Designing a nanobody against ribosomal silencing factor RsfS

The starting design is a 119-residue nanobody, and its target is RsfS from Deferribacterales, possibly one domain of the full protein. Every structure and binding effect described here is computed, and none is measured. Residues are numbered sequentially along each chain, not by an antibody scheme.

Target sequence: MAEDTLLKDIVQFLDDKKAEHIEIYKIAEKSSLADYLVIATANSNTHANSLADFILHELKGKKIEPQGLDGYRVSKWICIDFGYILLNIMCEDERNYYNLESIWGGCTKIDASQFIEAPQKQN

Starting nanobody: QVQLVESGGGLVQAGGSLRLSCAASGSISSILKRGWYRQAPGKQRELVAAILKNGILDYADSVKGRFTISRDNAKNTVYLQMNSLKPGDTAVYYCNLEEEDGDERLSYWGQGTQVTVSS

Predicted starting complex, target first:
């Protein structure tokens, strides 16, 4: 899968399952952890786990497995390591408390909306 | 029941180096953050450096380029390498560990170790 395709898939999956405040940072200039950091807000532990479950399941169907998985089913902060993409699913209180934006605010931020197809209108 | 044991503090000349260690023991559920804070007399405790979940690093601007935080997971220990020390780095340095246990965020602190930088 092309690099842009995986980032697009992750962001689309997050949006499809109603994650909020999806932010993407290009972090390669400041860190060897990954090229991209993706942060999304879940409204509960249950929602965070559902987001993770969905993303892991869909990507497994595309033969993409994570290199690391932390906090799954036990934390308000789930981190999924896809190699060059580091996905963080956080409940709002954890996201606000650790304020990851302050760490990465000097990095280039990618507008997540460019990866999200507009929802179809249904009446 | 997490206990943190700090070591490595002391007196050093300006321009010198020290390495602090913080070993954690006890039952730990899910580590959110490990790091170092410092407090000089008459000042508020401030973050120096931290390793957040999944290796994310956070440094105070005043120490970037001079201090390096690292960890040894086999020994359950974090280190703070402090180079190019300045008199303004003089403080009590506290080890901190934050864990998540269910819905609770729990914070643990060491007893502190004195670092004194002479001019």
């Amino acid at each position: 899968m092309a690099e842009d395709t995986l980032l697009k898939d992750i962001v689309q999956f997050l949006d499809d399952k109603k994650a909020e405040h999806i932010e993407i940072y290009k972090i390669a200039e400041k860190s060897s952890l990954a090229d991209y950091l993706v942060i999304a807000t879940a409204n509960s532990n249950t929602h965070a786990n559902s987001l993770a479950d969905f993303i892991l399941h869909e990507l497994k169907g595309k033969k993409i497995e994570p290199q690391g998985l932390d906090g799954y089913r036990v934390s308000k902060w789930i981190c999924i390591d896809f190699g060059y993409i580091l996905l963080n699913i956080m409940c709002e209180d954890e996201r606000n408390y650790y304020n990851l934006e302050s760490i990465w605010g000097g990095c280039t931020k990618i507008d997540a909306s460019q990866f999200i197809e507009a929802p179809q209108k249904q009446n | 029941q997490v206990q943190l044991v700090e070591s490595g503090g002391g007196l050093v000349q300006a321009g010198g180096s020290l390495r602090l260690s913080c070993a954690a023991s006890g039952s730990i559920s899910s580590i959110l953050k490990r790091g170092w804070y410092r407090q000089a007399p008459g000042k508020q405790r401030e973050l120096v450096a931290a390793i957040l979940k999944n290796g994310i690093l956070d440094y105070a601007d005043s120490v970037k380029g001079r201090f390096t935080i690292s960890r040894d997971n086999a020994k359950n220990t974090v280190y703070l390498q402090m180079n190019s020390l300045k008199p303004g780095d003089t403080a009590v340095y506290y080890c901190n560990l934050e864990e998540e246990d269910g819905d609770e965020r729990l914070s643990y602190w060491g007893q502190g170790t004195q670092v004194t930088v002479s001019s």

All three of the binder's CDR loops meet the target. In CDR1, Leu32 and Lys33 rest on the target's helical Tyr98. In CDR2, Leu52, Lys53 and Asn54 cover the target's strand residues Asp70, Trp77 and Cys79, while Asp58 lies against target Ile103. In CDR3, Glu98 hydrogen bonds to target Tyr97 and Tyr98, Glu100 and Asp103 hold the target loop at Ser75 and Lys76, and Arg105 forms a salt bridge with target Glu94.

Each mutant is built on, and compared with, the best design so far, called the incumbent. Swaps always name binder residues.

1. Swapping Lys33 to Met, Lys53 to Val and Glu100 to Trp is predicted to leave a far weaker binder. The old side chains touch target Tyr98, Asp70 and Trp77, and the Ser75 and Lys76 loop, respectively. Three charged residues become hydrophobic at once, and the mutant finds no reliable placement on the target. No single swap can be blamed.

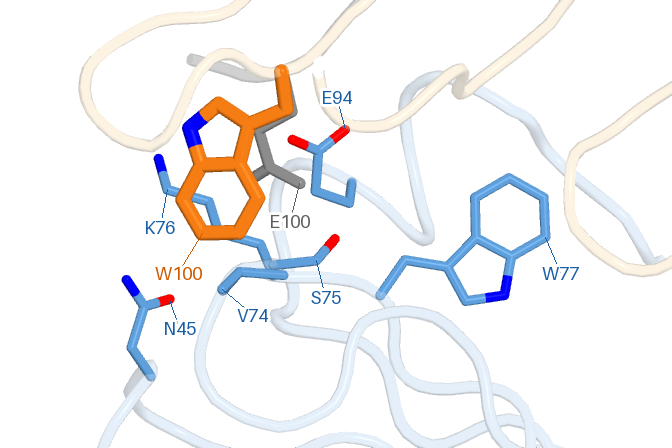
Glu100 to Trp, laid onto the earlier pose near target Ser75, Lys76 and Glu94, with the old side chain gray, the new one orange and target residues blue. These views use one predicted model apiece and draw its polar contacts as dashes; the text goes by what most predictions agree on, which may be fewer bonds.

2. Computed against the incumbent, Lys33 to Thr is strongly negative for binding. Lysine lies against target Tyr98, and with threonine the complex has no dependable arrangement. A short, branched side chain may fail to reach the ring or may disturb CDR1, although that contact hardly explains so large a loss.

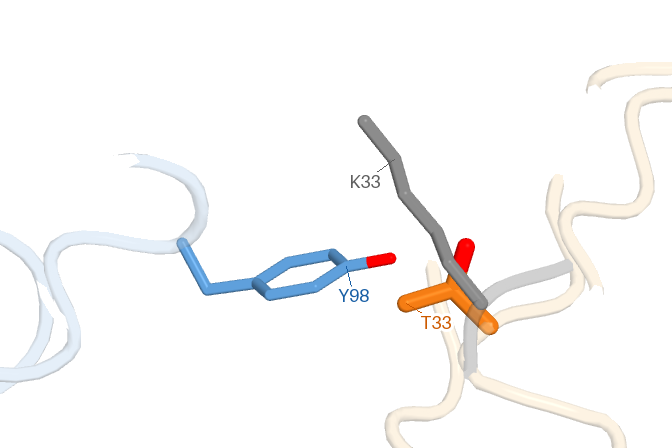
Lys33 to Thr beside target Tyr98.

3. Basically, Arg105 to His pushes predicted binding downward. Arginine pairs with target Glu94 and leans on Tyr97. Histidine gives up the salt bridge, but touches both target tyrosines and hydrogen bonds to Tyr98. Its rigid ring may suit this spot poorly, though the contacts do not settle the cause.

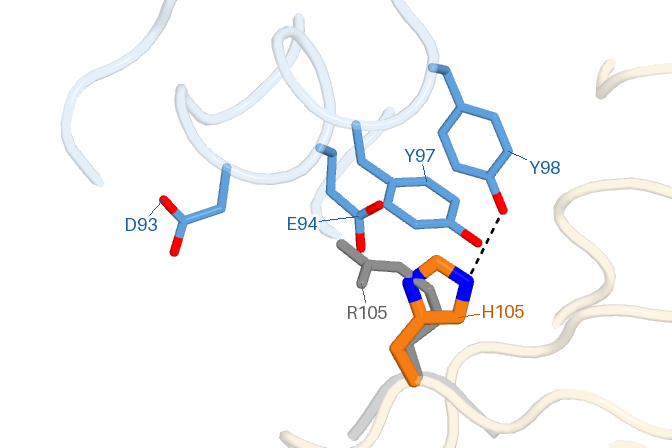
Arg105 to His near target Glu94, Tyr97 and Tyr98.

4. Swapping Leu32 to Asn should, by prediction, make a stronger binder. Leucine only rests on target Tyr98. Asparagine keeps that contact, adds a hydrogen bond to it and reaches target Trp77, while binder Glu100 comes against target Glu94. An amide of similar size probably works because it can both lie against aromatic rings and satisfy a polar partner. This mutant becomes the incumbent.

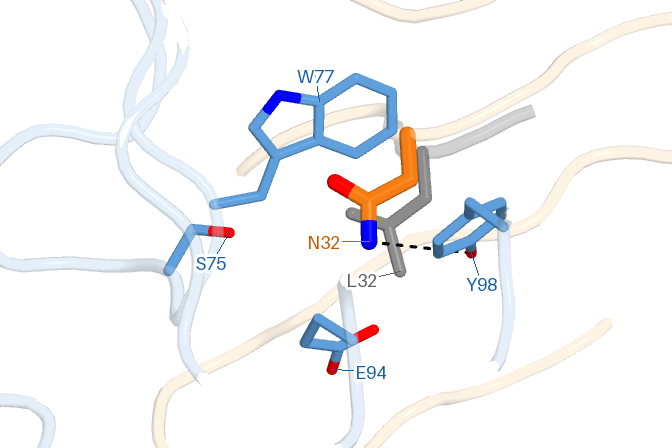
Leu32 to Asn near target Trp77 and Tyr98.

5. For Ser30 to Thr, the computed outcome is flat for binding. Serine hydrogen bonds to target Asp70, whereas threonine only grazes Asp70, Val74 and Ser75. Binder Asp103 also loses a hydrogen bond to target Asn45. Neither bond seems to count for much, and the incumbent stays.

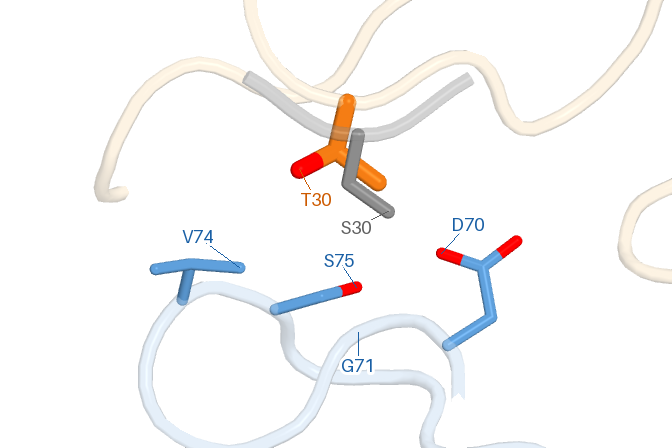
Ser30 to Thr near target Asp70, Val74 and Ser75.

6. Together, Asn54 to Phe and Asp103 to Gly push predicted binding upward. Asparagine touches only target Cys79, but the phenyl ring spreads over Gly68, Leu69, Asp70, Cys79 and Leu86. Gly103 trades the aspartate's bond to target Asn45 for a backbone-to-backbone hydrogen bond with Val74. Binder Lys53 also exchanges its bonds to target Ser75 and Trp77 for a salt bridge with Asp70. Better coverage of the strands and a more pliable CDR3 could each help, and both swaps are carried forward.

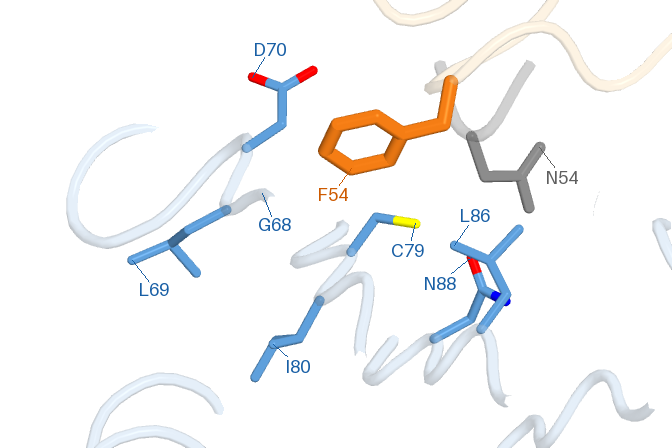
Asn54 to Phe against target Gly68, Leu69, Asp70, Cys79 and Leu86.

7. Swapping in Lys53 to Arg and Gly102 to Leu gives a weaker binder in the model. Arginine keeps the salt bridge to target Asp70 and adds a hydrogen bond to Ser75, but leaves Cys79. Leu102 retains the glycine's backbone bond to target Val74 and adds nothing. Binder Ile56 also slips off target Ile103. The bulkier guanidinium group or a stiffer CDR3 could be responsible.

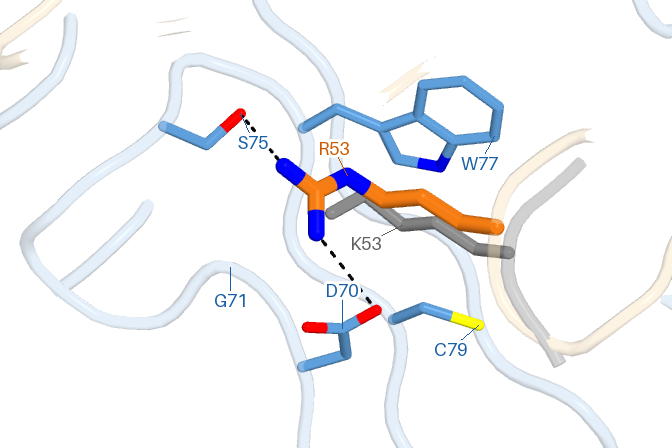
Lys53 to Arg near target Asp70, Ser75, Trp77 and Cys79.

8. Computed against the incumbent, Glu100 to Leu with Gly103 to Trp is heavily negative for binding. Glutamate hydrogen bonds to target Ser75 and the Lys76 backbone, and glycine bonds to the Val74 backbone. Neither replacement keeps a lasting contact, and the binder shifts on the target. Leucine's side chain cannot hydrogen bond and tryptophan needs far more room than glycine, so either may release this loop.

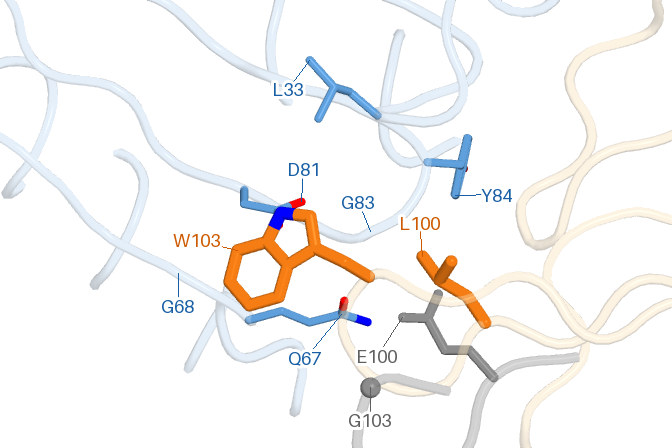
Glu100 to Leu and Gly103 to Trp, with the old binder laid onto the new pose and target Leu33, Gln67, Gly68, Asp81 and Tyr84 drawn.

9. Basically, Asp58 to Asn, Glu98 to Leu and Arg105 to Leu push expected binding far downward. Asn58 still meets target Ile103. Leu98 lies against target Tyr97 and Tyr98 but cannot make the glutamate's hydrogen bonds, and Leu105 loses the salt bridge, merely brushing target Glu94 and Tyr98. Binder Lys33 leaves target Tyr98 as well. Lost polar contacts along the helix are a plausible cause, but this mutant alone cannot say which.

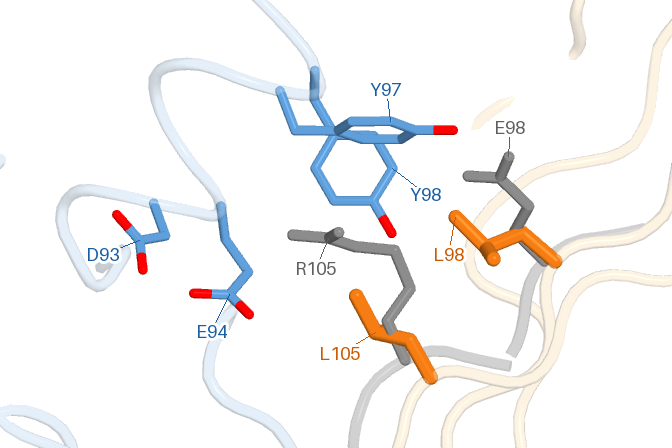
Glu98 to Leu and Arg105 to Leu near target Glu94, Tyr97 and Tyr98.

10. Swapping Glu98 to Lys and Arg105 to Leu is predicted to leave a much weaker binder. The old residues bond to the target's tyrosine pair and Glu94, while the mutant has no convincing bound structure. Lysine reverses the charge at position 98 and cannot accept hydrogen bonds from tyrosine hydroxyls, which may contribute.

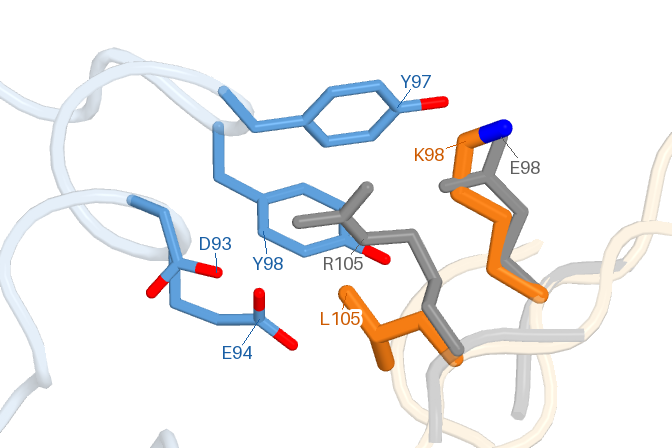
Arg105 to Leu and Glu98 to Lys, laid onto the earlier pose near target Glu94, Tyr97 and Tyr98.

11. For Leu52 to Ile, Glu98 to Asp and Asp101 to Pro, the computed outcome is sharply negative for binding. Ile52 stays on target Trp77 and adds Leu100, and position 101 skims target Val74 as before. Asp98, one carbon shorter than glutamate, keeps the bond to target Tyr98 but loses Tyr97. Reach may therefore matter as well as charge, though isoleucine's branching or proline's rigid backbone could also hurt.

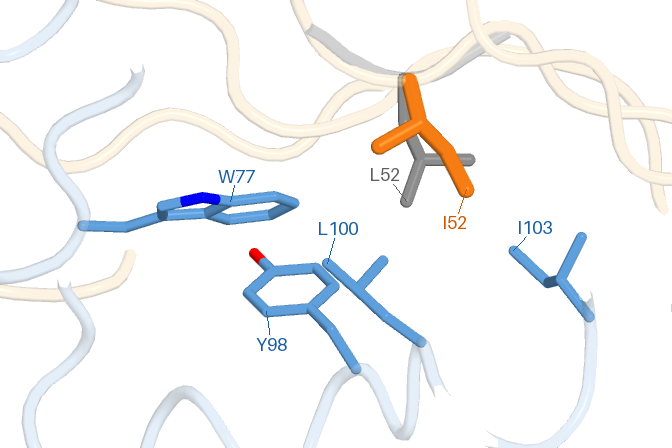
Leu52 to Ile near target Trp77, Tyr98, Leu100 and Ile103.

12. On its own, Leu52 to Gly pushes predicted binding steeply downward. Leucine sits against target Trp77, whereas glycine holds no consistent contact, and binder Ile56 comes away from target Ile103. Removing the side chain probably leaves a gap beside the tryptophan and loosens CDR2.

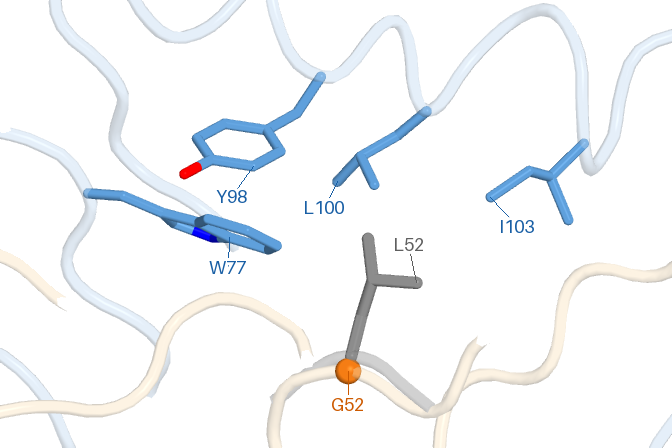
Leu52 to Gly near target Trp77, Leu100 and Ile103.

13. Swapping Ser29 to Val leaves an about equally good binder in the model. Serine scarcely reaches target Val74, and valine settles against it. The hydrophobic pairing is sensible but perhaps too small and peripheral to register, so the incumbent stays.

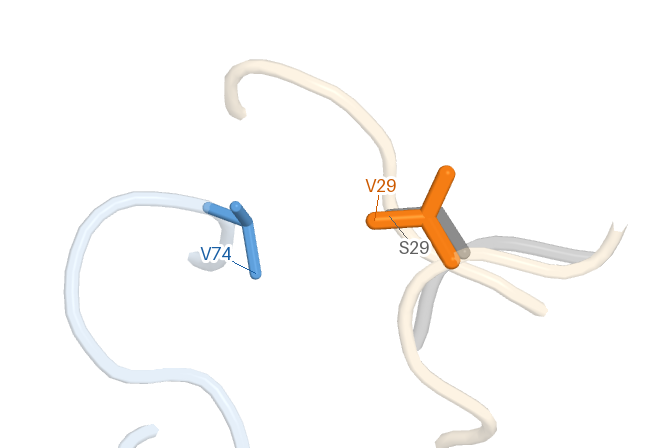
Ser29 to Val beside target Val74.

14. Computed together, Asn32 to Tyr, Leu52 to Tyr and Phe54 to Tyr are strongly negative for binding. Tyr32 adds target Glu94 but loses the hydrogen bond to Tyr98. Tyr52 extends from target Trp77 to Tyr98, Leu100 and Ile103. Tyr54 hydrogen bonds to target Asp81 while leaving Leu69 and Asp70. Touching more residues need not mean fitting better: the larger side chains may crowd the interface, though their effects cannot be separated.

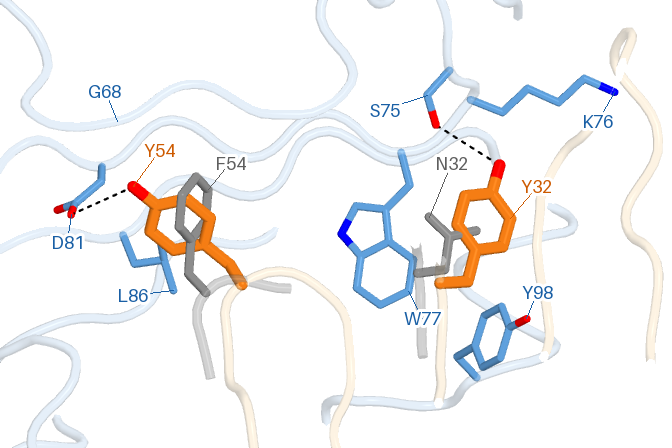
Phe54 to Tyr and Asn32 to Tyr with target Gly68, Trp77, Asp81, Leu86 and Tyr98.

15. Basically, Glu99 to Asp pushes predicted binding nowhere. Neither side chain keeps in touch with the target, and the charge is unchanged, so little effect is unsurprising. The incumbent stays.

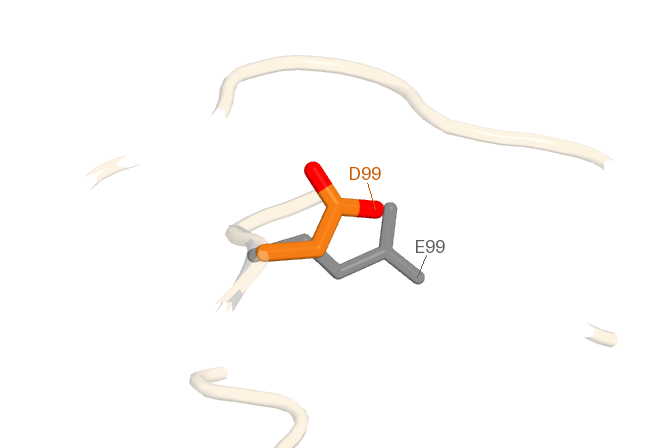
Glu99 to Asp, with no target residue close enough to be drawn.

16. Swapping in Asp58 to Asn and Arg105 to Leu is predicted to leave binding about as good as before, and the incumbent stays. Asn58 keeps the contact with target Ile103, while Leu105 drops the salt bridge to Glu94 and only skims the tyrosines. That bridge thus appears dispensable here. Mutant 9 differs from this one only by Glu98 to Leu, which isolates that swap as the source of its large predicted loss and casts suspicion on Glu98 to Lys in mutant 10.

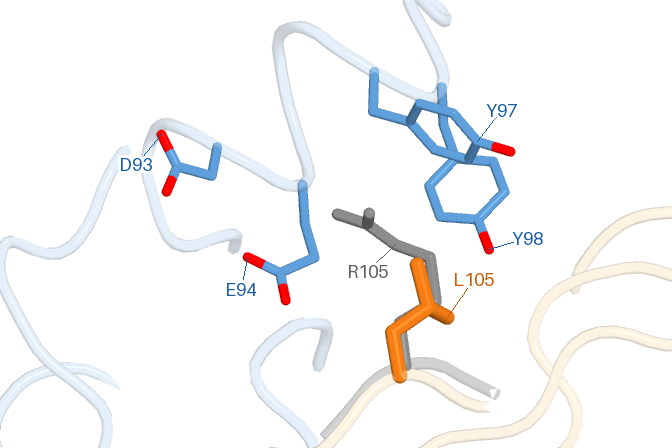
Arg105 to Leu near target Glu94, Tyr97 and Tyr98.

17. For Ser29 to Val, Lys53 to His and Glu99 to Asp, the computed outcome is positive for binding. Val29 meets target Val74, and Asp99 remains out of contact. His53 replaces the salt bridge to target Asp70 with a hydrogen bond and still covers Trp77 and Cys79. Nearby, binder Phe54 moves from target Leu86 to Ile80. The other two swaps are each flat alone, so the compact histidine ring is the likeliest contributor, although it is never tested singly. All three are carried forward.

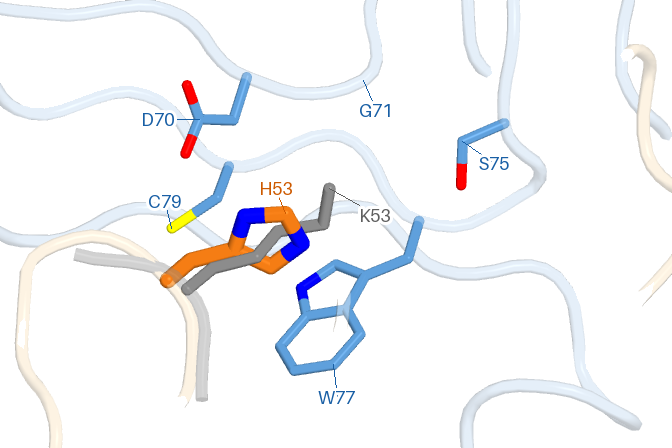
Lys53 to His near target Asp70, Trp77 and Cys79.

18. Basically, Asn32 to Gly pushes modelled binding far downward. Glycine loses the hydrogen bond to target Tyr98 and hardly meets either that ring or Trp77. Binder Glu100 turns toward target Tyr98, abandoning its bonds to Ser75 and Lys76. Asparagine therefore seems both to fill this site and to help keep CDR3 in place.

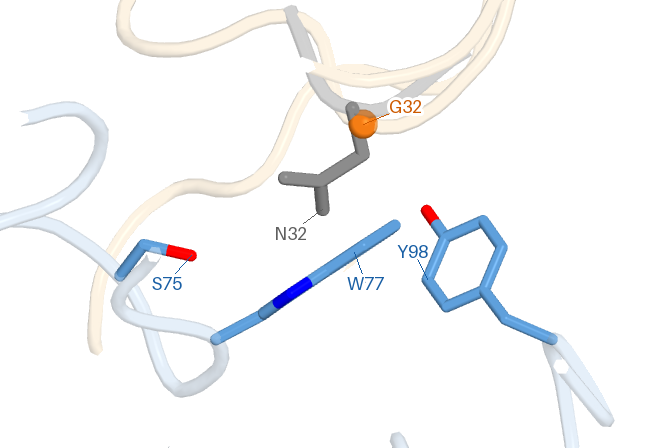
Asn32 to Gly near target Ser75, Trp77 and Tyr98.

The best design overall is mutant 17, predicted to bind far better than the start, with a confidently modelled interface. It carries Ser29 to Val, Leu32 to Asn, Lys53 to His, Asn54 to Phe, Glu99 to Asp and Asp103 to Gly.

Final nanobody: QVQLVESGGGLVQAGGSLRLSCAASGSIVSINKRGWYRQAPGKQRELVAAILHFGILDYADSVKGRFTISRDNAKNTVYLQMNSLKPGDTAVYYCNLEDEDGGERLSYWGQGTQVTVSS

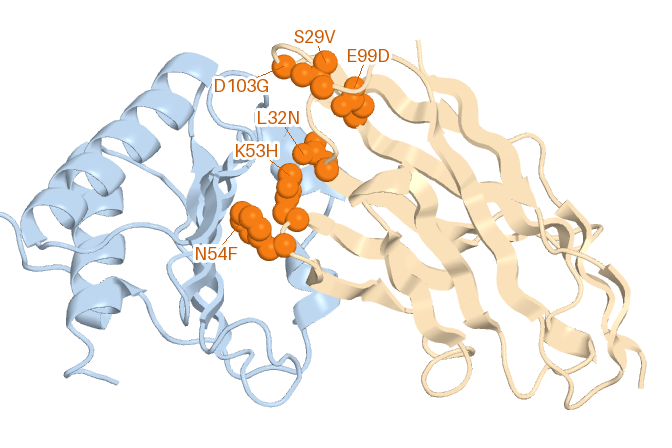
The whole final complex, with the target pale blue, the binder pale orange and the side chains that differ from the start as orange spheres.

The predictions favor a binder that meets the aromatic patch of target Trp77, Tyr97 and Tyr98 with well-sized side chains. Binder position 32 does best with a small amide, 33 with lysine, 52 with hydrophobic leucine, and 98 with a glutamate able to hydrogen bond to tyrosine. Over the target strands around Asp70 and Cys79, the favored design has a polar histidine ring at 53 and a nonpolar phenyl ring at 54. At the target loop from Val74 to Lys76, it keeps the binder's hydrogen-bonding Glu100 and glycines at 102 and 103. The support for these strand and loop choices comes from combined swaps.

Binder positions 29, 30 and 99 tolerate the modest swaps tried, as do 58 and 105 when changed together to asparagine and leucine. The predictions argue against glycine at 32 or 52, threonine at 33, histidine at 105, and the loss of glutamate at 98. They also disfavor introducing tyrosines at 32, 52 and 54 together, or replacing several polar contacts with hydrophobic ones.